The target is a PadR family transcriptional regulator from Paenibacillus, a bacterial protein of a family that controls gene expression; the sequence may be one domain of it. The binder is a small helical protein of 76 residues.

Target sequence: MNTLSYGLLGLLARASRSGYELMQYIQPFWQAKHSQIYPLLAKMEQEGYVTHEVVLQSDKPDKKVYSITSKGSDKLKIWINEPTTEPVLRDEMMLKAYSLWLTDPESAVRLFSSRAQMYADKLAYYENLMQGLKERESETSYLSPASPAFGRYILLQKALDNSKNGQNWCEWVLSMLKNG

Starting binder, the first parent sequence: MELDFSNPDELVEKIEEIVDELEKIMKKDKDYAYEAFKKLYDLVIENNPKFAKKQDYFKYYMDDLYDAVYDLYKKQ

Backbone model:
């Protein structure tokens, strides 16, 4: 079981889902490809962590819907309680920023303006997802740590905060580039 | 439209690009976009890639994608 597999189990613990739905729900928080998702589902089923049901459909191909098993749920609970390693964050922008003094001011402004736009786009994207969560849940149900929606809520809030902080950082550097 | 059936990861990426474009077209001409998707589905399924150990998952991916596109079409 790799980290992505546990992410999929977590999504299935909340509701039964197709492989495509799992891909859509994990994308905001974990980079994954369809070529990774479907083989992992097959392996987890072989190991007894998930099962599937074929839902017959009249106007489209049959739908394969996955569900977590009690074995899968127990495995997920054990993993949640294991220590988490410190993440390694690598951002090419940071190394370019370190050497910013070697380039002309116009190039420096372009670099940070482009990154500021990236954060603005991310902010809008995560604001949309957060709005969707709040519309789908009762007024404050997602605030309860026992709610199945709590994890998605705190992750979306983290993504919003990270995007805003990145935007603020870029604007601050841009103000310094204009005053220097 | 050129599809390379020799590499499943690259094929999926190309399919996703085409579907993204069809979603945009669907807002203006849903029947055209949906028929174009059905042709893409048939093309991929008829050329069902002989991807060694990944062949089974590709059918399921395409069926799931069809389900998602059908639902989007009905909402228009």
């Amino acid at each position: 079981m790799n980290t992505l597999s546990y992410g999929l189990l977590g999504l299935l613990a909340r509701a039964s889902r197709s492989g495509y739905e799992l891909m859509q729900y994990i994308q905001p928080f974990w980079q994954a490809k369809h070529s990774q998702i479907y083989p992992l589902l097959a392996k987890m089923e072989q190991e007894g962590y998930v099962t599937h049901e074929v839902v017959l459909q009249s106007d489209k191909p049959d739908k394969k819907v996955y569900s977590i098993t009690s074995k899968g749920s127990d495995k997920l609970k054990i993993w949640i309680n294991e220590p988490t390693t410190e993440p390694v964050l690598r951002d090419e922008m940071m190394l370019k920023a370190y050497s910013l003094w070697l380039t002309d001011p116009e190039s420096a402004v372009r670099l940070f303006s482009s990154r500021a736009q990236m954060y603005a786009d991310k902010l809008a994207y995560y604001e949309n997802l957060m709005q969707g969560l709040k519309e789908r849940e009762s007024e404050t149900s997602y605030l309860s740590p026992a709610s199945p929606a709590f994890g998605r809520y705190i992750l979306l809030q983290k993504a919003l905060d990270n995007s805003k902080n990145g935007q603020n950082w870029c604007e601050w550097v841009l103000s310094m580039l204009k005053n220097g | 439209m050129e599809l390379d059936f020799s590499n499943p990861d690259e094929l999926v990426e190309k399919i996703e690009e085409i579907v993204d474009e069809l979603e945009k077209i669907m807002k203006k001409d849903k029947d055209y976009a949906y028929e174009a998707f059905k042709k893409l589905y048939d093309l991929v399924i008829e050329n069902n890639p002989k991807f060694a150990k990944k062949q089974d998952y590709f059918k399921y991916y395409m069926d799931d994608l069809y389900d998602a596109v059908y639902d989007l079409y009905k909402k228009q």

Every structure and every ranking here is a prediction model's opinion of the interface, and nothing has been measured at the bench.

The site on the target has two characters. One side offers Tyr20, His34, Ser35, Tyr38 and Pro39, a largely aromatic surface with some polar groups. The other is rich in positive charge, with Lys60, Lys63 and Lys64 close to Pro61 and Tyr66. The binder meets both mainly through its helix 4, while helix 1 reaches His34, Ser35 and Lys33, and Tyr41 on helix 2 touches Pro61. All swaps below are in the binder, and each variant is compared with the parent sequence of the moment.

## Tyr61→His with Ala68→Val

Problem: Both residues sit on helix 4, facing the target's aromatic side. What happens when Tyr61 becomes a smaller, more polar ring and Ala68 gains bulk?

Solution: The variant ranks worse, and the parent sequence stays. Tyr61 had packed against the target's His34 and Tyr38, and Ala68 against its Tyr20. With both swaps in place, the model no longer settles on a reliable arrangement for either residue. Histidine's greater polarity may suit this surface less well, but the pair cannot be separated here.

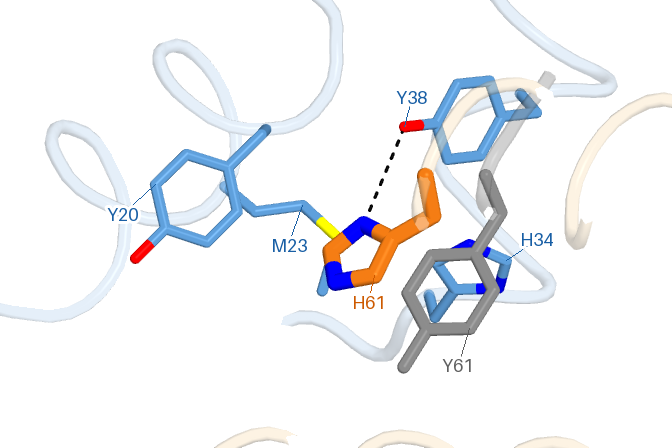
Close-up of Tyr61→His, with the old side chain gray, the new one orange, and the target's Tyr20, Met23, His34 and Tyr38 blue. The close-ups each come from a single predicted structure, whose polar contacts are dashed; the discussion ignores those that don't recur across predictions.

## Tyr41→Phe with Asp64→Glu

Problem: Tyr41 is on helix 2 and Asp64 on helix 4. One swap removes a hydroxyl; the other keeps the negative charge but lengthens the side chain. How does the pair fare?

Solution: It is expected to be a weaker binder than the parent sequence, which is kept. Tyr41 had rested on the target's Pro61. Asp64 had hydrogen-bonded to the backbone of Gly19 and Tyr20 and to Tyr38. Neither new residue is placed with confidence. The extra length of glutamate may disturb a compact set of hydrogen bonds, though Tyr41→Phe could share the blame.

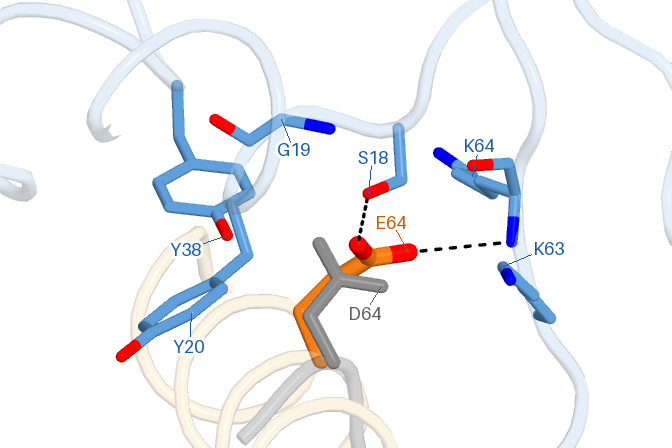
Close-up of Asp64→Glu, with the target's Ser18, Gly19, Tyr20, Tyr38, Lys63 and Lys64.

## Asp9→Asn with Asp64→Phe

Problem: Asp9 lies near the start of helix 1, Asp64 on helix 4. Asparagine is close to aspartate in size but uncharged, whereas phenylalanine is large and greasy. Can the site take both?

Solution: This variant ranks worse too, so nothing is carried forward. Asp9 had a hydrogen bond to the target's Ser35, and Asp64 had its bonds to Gly19, Tyr20 and Tyr38. The model finds no dependable contacts for the replacements. Phenylalanine's side chain cannot hydrogen-bond, a likely handicap at position 64, but the result belongs to the pair.

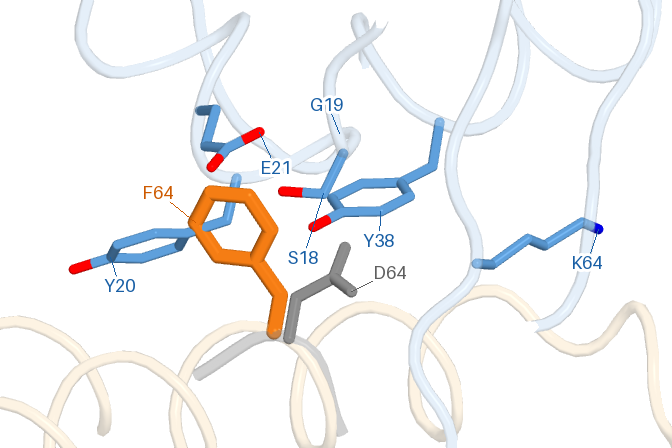
Close-up of Asp64→Phe, the variant laid onto the earlier design's pose, with the target's Ser18, Gly19, Tyr20, Glu21, Tyr38 and Lys64.

## Asp9→Glu

Problem: Here position 9 changes alone, keeping its charge and growing slightly longer. Does the difference register?

Solution: Hardly: the variant ranks about level with the parent sequence, which is retained. Asp9 hydrogen-bonds to the target's Ser35, while Glu9 only packs against it. Keeping the negative charge may be enough here, and the prediction does not seem to hinge on that one hydrogen bond.

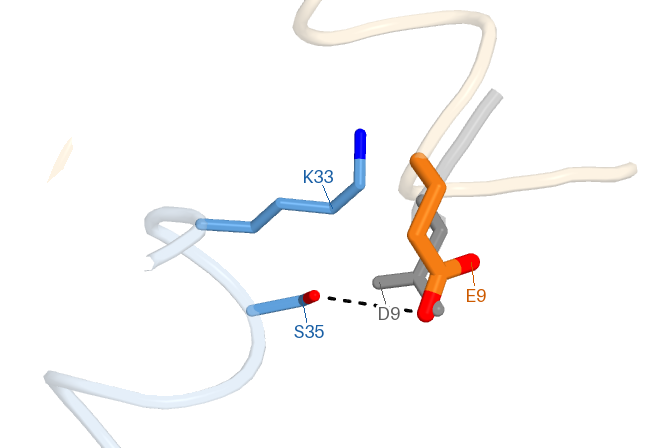
Close-up of Asp9→Glu, with the target's Lys33 and Ser35.

## Asp9→Leu with Tyr41→Phe

Problem: Now position 9 loses its charge and polarity altogether, and Tyr41 again gives up its hydroxyl. What does the model make of the combination?

Solution: It ranks worse, leaving the parent sequence unchanged. The hydrogen bond from Asp9 to the target's Ser35 and the packing of Tyr41 on Pro61 both give way to an uncertain interface. Leucine cannot offer Ser35 a polar partner, which may matter, but Tyr41→Phe has not been tested alone and its share is unknown.

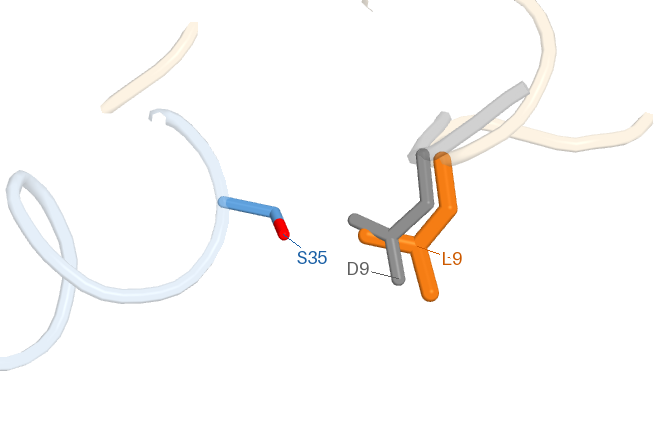
Close-up of Asp9→Leu, the variant laid onto the earlier design's pose, with the target's Ser35.

## Tyr57→Thr with Tyr66→Val

Problem: Two helix 4 tyrosines shrink to small, branched side chains. Can less bulk serve at these positions?

Solution: The model expects a weaker binder, and the parent sequence stands. Tyr57 had covered the target's Ser35, Tyr38 and Pro39, while Tyr66 had lain against Lys60 and Pro61. Neither replacement gets a trustworthy placement. Losing two aromatic rings probably leaves both surfaces less well covered, although the swaps cannot be weighed separately.

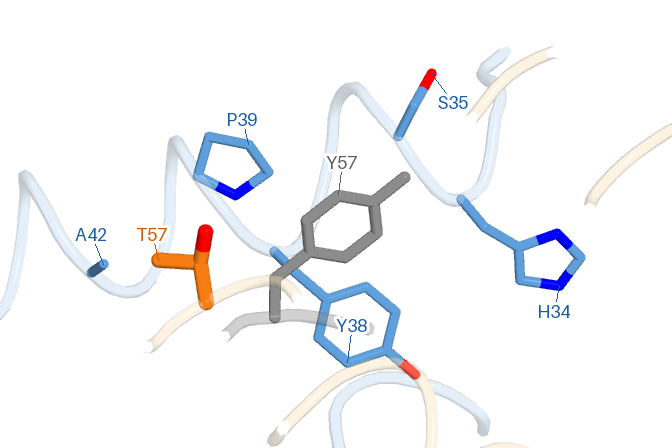
Close-up of Tyr57→Thr, with the target's His34, Ser35, Tyr38, Pro39 and Ala42.

## Asp63→Lys

Problem: Asp63, on helix 4, faces the target's Pro61. What follows from turning its negative charge positive?

Solution: The variant ranks worse and is set aside. Asp63 packs on Pro61, but the model has no confident placement for Lys63. Since the target's Lys60, Lys63 and Lys64 are in this region, repulsion between like charges is a reasonable suspect.

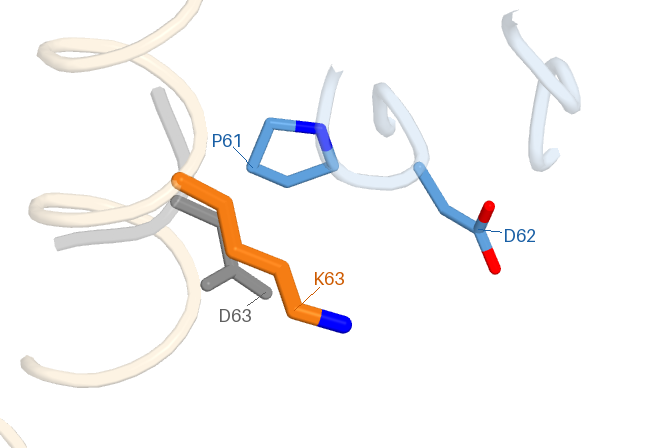
Close-up of Asp63→Lys, with the target's Pro61 and Asp62.

## Tyr61→Phe

Problem: Tyr61 returns, this time alone, keeping its ring and losing only the hydroxyl. Is that hydroxyl needed?

Solution: Apparently not, since the variant ranks about equal to the parent sequence, which is kept. Phe61 still packs on the target's His34 and Tyr38, and also reaches Tyr20. The aromatic ring probably does most of the work at this position.

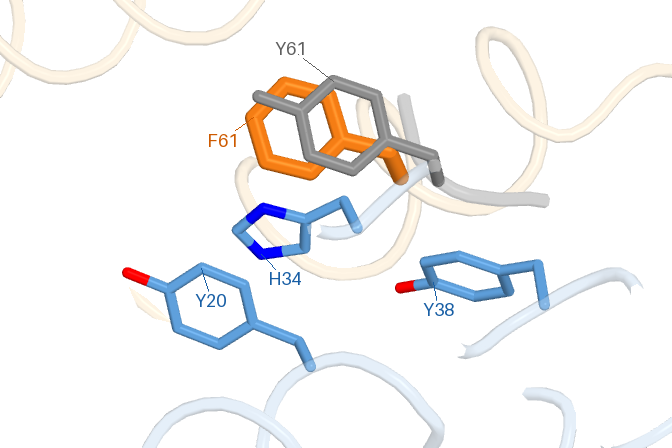
Close-up of Tyr61→Phe, with the target's Tyr20, His34 and Tyr38.

## Glu16→His with Tyr66→Lys

Problem: Glu16 on helix 1 gives up its negative charge for a histidine ring, while Tyr66 on helix 4 gives up its ring for a positive charge. How does the interface respond?

Solution: The pair ranks worse, so neither swap is adopted. Glu16 had hydrogen-bonded to the target's His34 and packed on it, and Tyr66 had covered Lys60 and Pro61. Both sets of contacts become unreliable. A lysine facing the target's Lys60 is likely to be unwelcome, but Glu16→His may contribute as well.

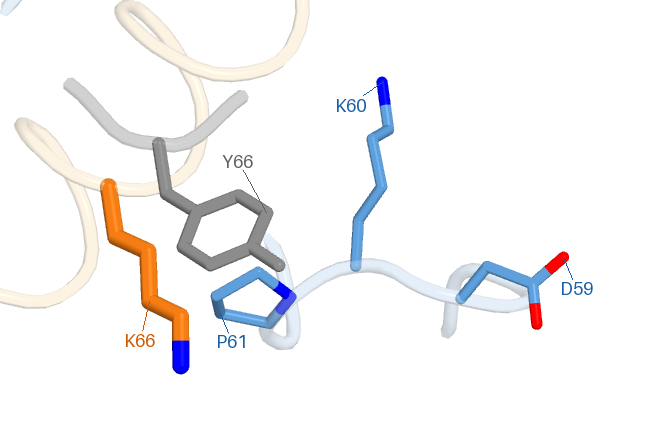
Close-up of Tyr66→Lys, with the target's Asp59, Lys60 and Pro61.

## Tyr57→Trp

Problem: Position 57 on helix 4 now gets a larger aromatic side chain. Is there room for it, and does it help?

Solution: The variant ranks better and becomes the new parent sequence, so Trp57 is carried forward. Tyr57 packed on the target's Ser35, Tyr38 and Pro39; Trp57 keeps all three and adds His34. Elsewhere, the binder's Glu16 gains a hydrogen bond to the target's Tyr20. The wider ring system plausibly covers more of this aromatic surface.

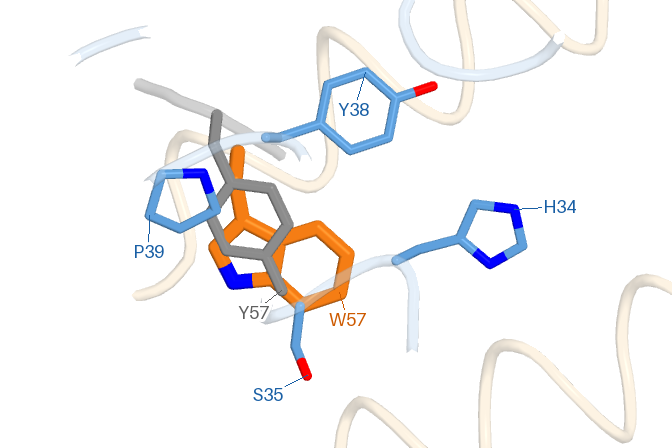
Close-up of Tyr57→Trp, with the target's His34, Ser35, Tyr38 and Pro39.

## Asp63→Asn

Problem: With Trp57 in place, Asp63 loses its charge but keeps nearly the same size. Does the charge itself matter?

Solution: Little changes, and the variant ranks roughly level with the parent sequence, which is not replaced. Asn63 packs on the target's Pro61 just as Asp63 did. A neutral residue seems acceptable here, which fits the idea that Lys63 suffered from its positive charge.

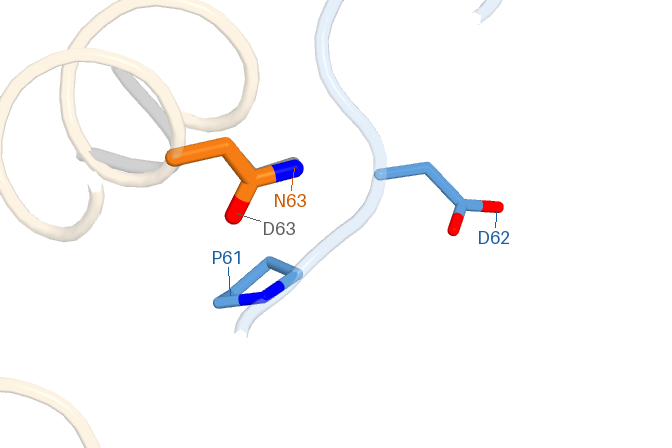
Close-up of Asp63→Asn, with the target's Pro61 and Asp62.

## Trp57→Met with Asp67→Asn

Problem: On helix 4, Trp57 becomes a flexible, non-aromatic side chain and Asp67 becomes neutral. What do the two changes do together?

Solution: This variant ranks far worse, and the parent sequence keeps both original residues. Trp57 had spread over the target's His34, Ser35, Tyr38 and Pro39, while Asp67 had formed salt bridges with Lys60 and Lys63. The model loses confidence in both regions. Asparagine cannot form those salt bridges and methionine has no ring, so either loss could be costly.

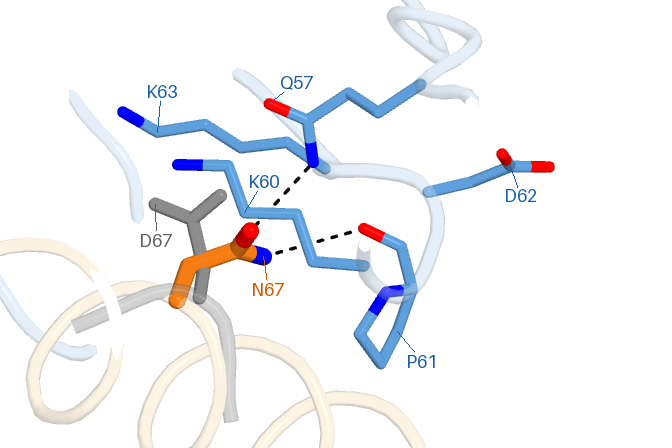
Close-up of Asp67→Asn, with the target's Gln57, Lys60, Pro61, Asp62 and Lys63.

## Leu65→Gly

Problem: Leu65, also on helix 4, is cut back to glycine, which has no side chain beyond a hydrogen. How much does the interface notice?

Solution: The model expects a weaker binder, and Leu65 stays. Leucine packs on the target's Tyr20, whereas Gly65 does little more than graze it. Contacts from the binder's Glu16 and Tyr61 to Tyr20, and from Asp67 to Lys63, disappear as well. Missing greasy bulk against Tyr20 is the simplest explanation; glycine's known tendency to loosen helices might add to it.

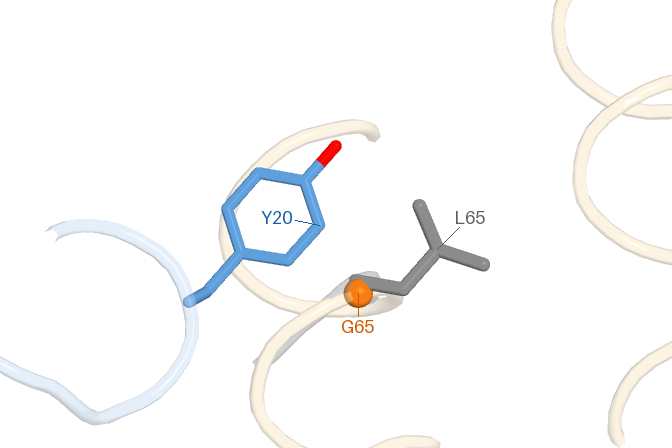
Close-up of Leu65→Gly, with the target's Tyr20.

## Tyr66→Phe

Problem: Tyr66 has so far changed only alongside another residue. What if it alone loses its hydroxyl and keeps its ring?

Solution: The ranking is about the same, so the parent sequence is left as it is. Phe66 packs on the target's Lys60 and Pro61, as Tyr66 did. The ring appears to be what counts, with the hydroxyl adding little in the model's view.

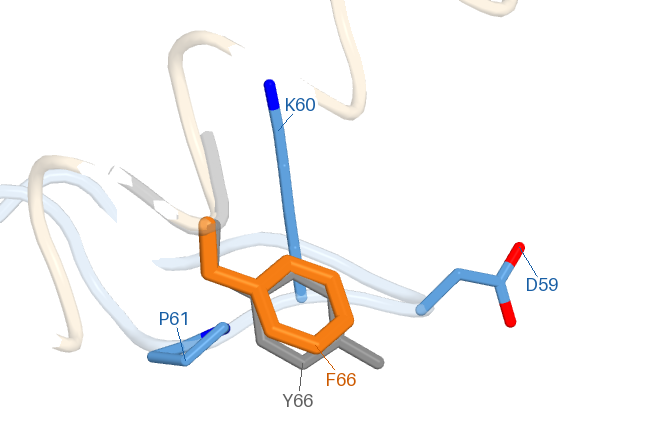
Close-up of Tyr66→Phe, with the target's Asp59, Lys60 and Pro61.

## Gln55→Asn with Tyr60→Glu

Problem: Gln55 lies in the loop before helix 4 and has no steady contact with the target. Tyr60, on the helix, becomes a negatively charged side chain. Is a ring or a charge the better choice there?

Solution: The variant ranks far better, and both swaps enter the parent sequence. Tyr60 packed on the target's Tyr38 and Lys64. Glu60 keeps that packing, and adds a salt bridge with Lys64 and a hydrogen bond to Tyr66. Pairing opposite charges is the likely source of the gain, though Asn55, which still has no steady contact, was never tested apart.

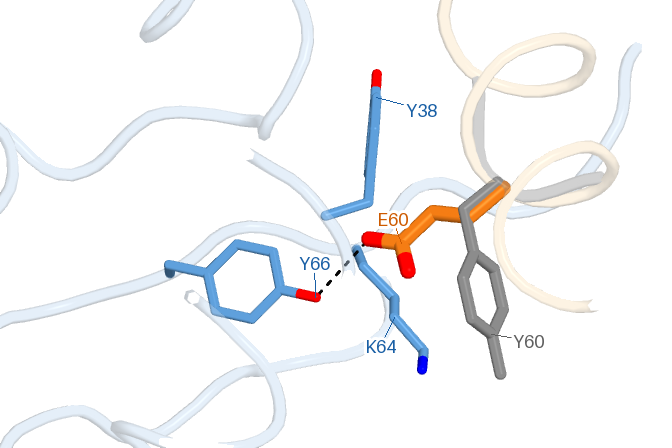
Close-up of Tyr60→Glu, with the target's Tyr38, Lys64 and Tyr66.

## Pro8→Ile with Ala52→Leu

Problem: Pro8 opens helix 1 and Ala52 is on helix 3; neither has a steady contact with the target. Can larger greasy residues at such positions alter the prediction?

Solution: Yes, the variant ranks better, and both swaps are carried forward. Ile8 just brushes the target's Ser35 and Leu52 makes no steady contact, while the binder's Glu16 gains packing on His34. These modest changes do not really explain the improvement, and neither swap can claim it alone.

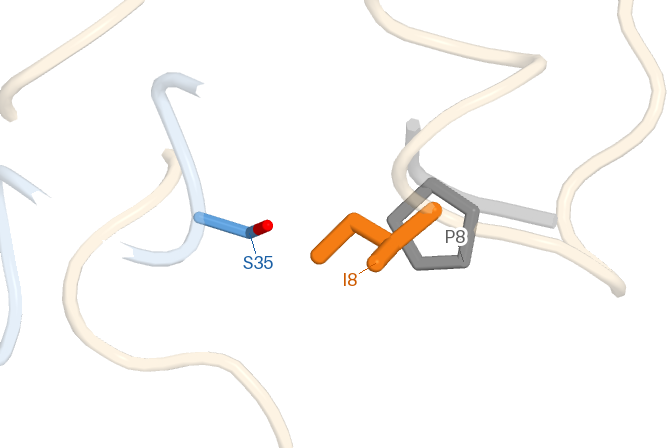
Close-up of Pro8→Ile, with the target's Ser35.

## Ile8→Val with Asp64→Glu

Problem: Ile8 is trimmed slightly, and Asp64 is lengthened once more, now in a much-changed parent sequence. Does the new setting make room for it?

Solution: The pair ranks worse, and the parent sequence holds. Val8 grazes the target's Ser35 much as Ile8 did. Glu64 keeps hydrogen bonds to Tyr38 and the backbone of Tyr20, and adds the backbone of Gly19. Yet the binder's Glu16 loses its contacts with Tyr20 and His34, and Tyr61 loses Tyr20. The longer side chain may shift its neighbors, but the contacts leave this uncertain.

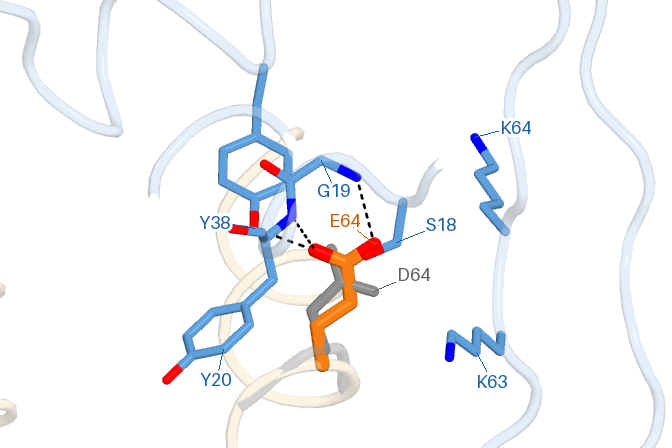
Close-up of Asp64→Glu, with the target's Ser18, Gly19, Tyr20, Tyr38, Lys63 and Lys64.

## The final design

The overall best carries Pro8→Ile, Ala52→Leu, Gln55→Asn, Tyr57→Trp and Tyr60→Glu. It ranks far better than the starting binder, with a confidently predicted interface.

Final sequence: MELDFSNIDELVEKIEEIVDELEKIMKKDKDYAYEAFKKLYDLVIENNPKFLKKNDWFKEYMDDLYDAVYDLYKKQ

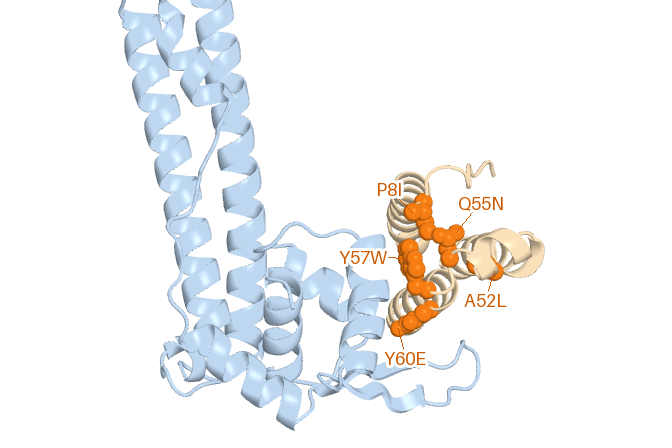
The whole final complex, with the target pale blue, the binder pale orange, and the side chains that differ from the start shown as orange spheres.

## What this target wants from a binder

The predictions favor a helix that is aromatic and greasy on one side and negatively charged on the other. Toward the target's Tyr20, His34, Tyr38 and Pro39, position 57 favors a broad ring, with tryptophan ahead of tyrosine. Position 61 accepts tyrosine or phenylalanine, and position 65 wants leucine's bulk rather than glycine.

Toward the lysines, negative charge is the theme. Glu60 reaches Lys64, and Asp67 bridges Lys60 and Lys63; the case for each is strong but rests on paired swaps. Position 66 accepts either tyrosine or phenylalanine over Lys60 and Pro61. Position 63 tolerates aspartate or asparagine but not lysine.

Asp64 is best left alone: every variant that changed it ranked worse, always with a companion swap. On helix 1, position 9 accepts aspartate or glutamate, while its uncharged replacements were tried only in losing pairs. Tyr41 and Ala68 remain open questions for the same reason.

What to avoid, then, is positive charge facing the lysines, and the loss of ring or bulk against the aromatic surface. Positions away from the interface still deserve attention, since the pair at 8 and 52 improved the ranking for reasons the contacts do not show.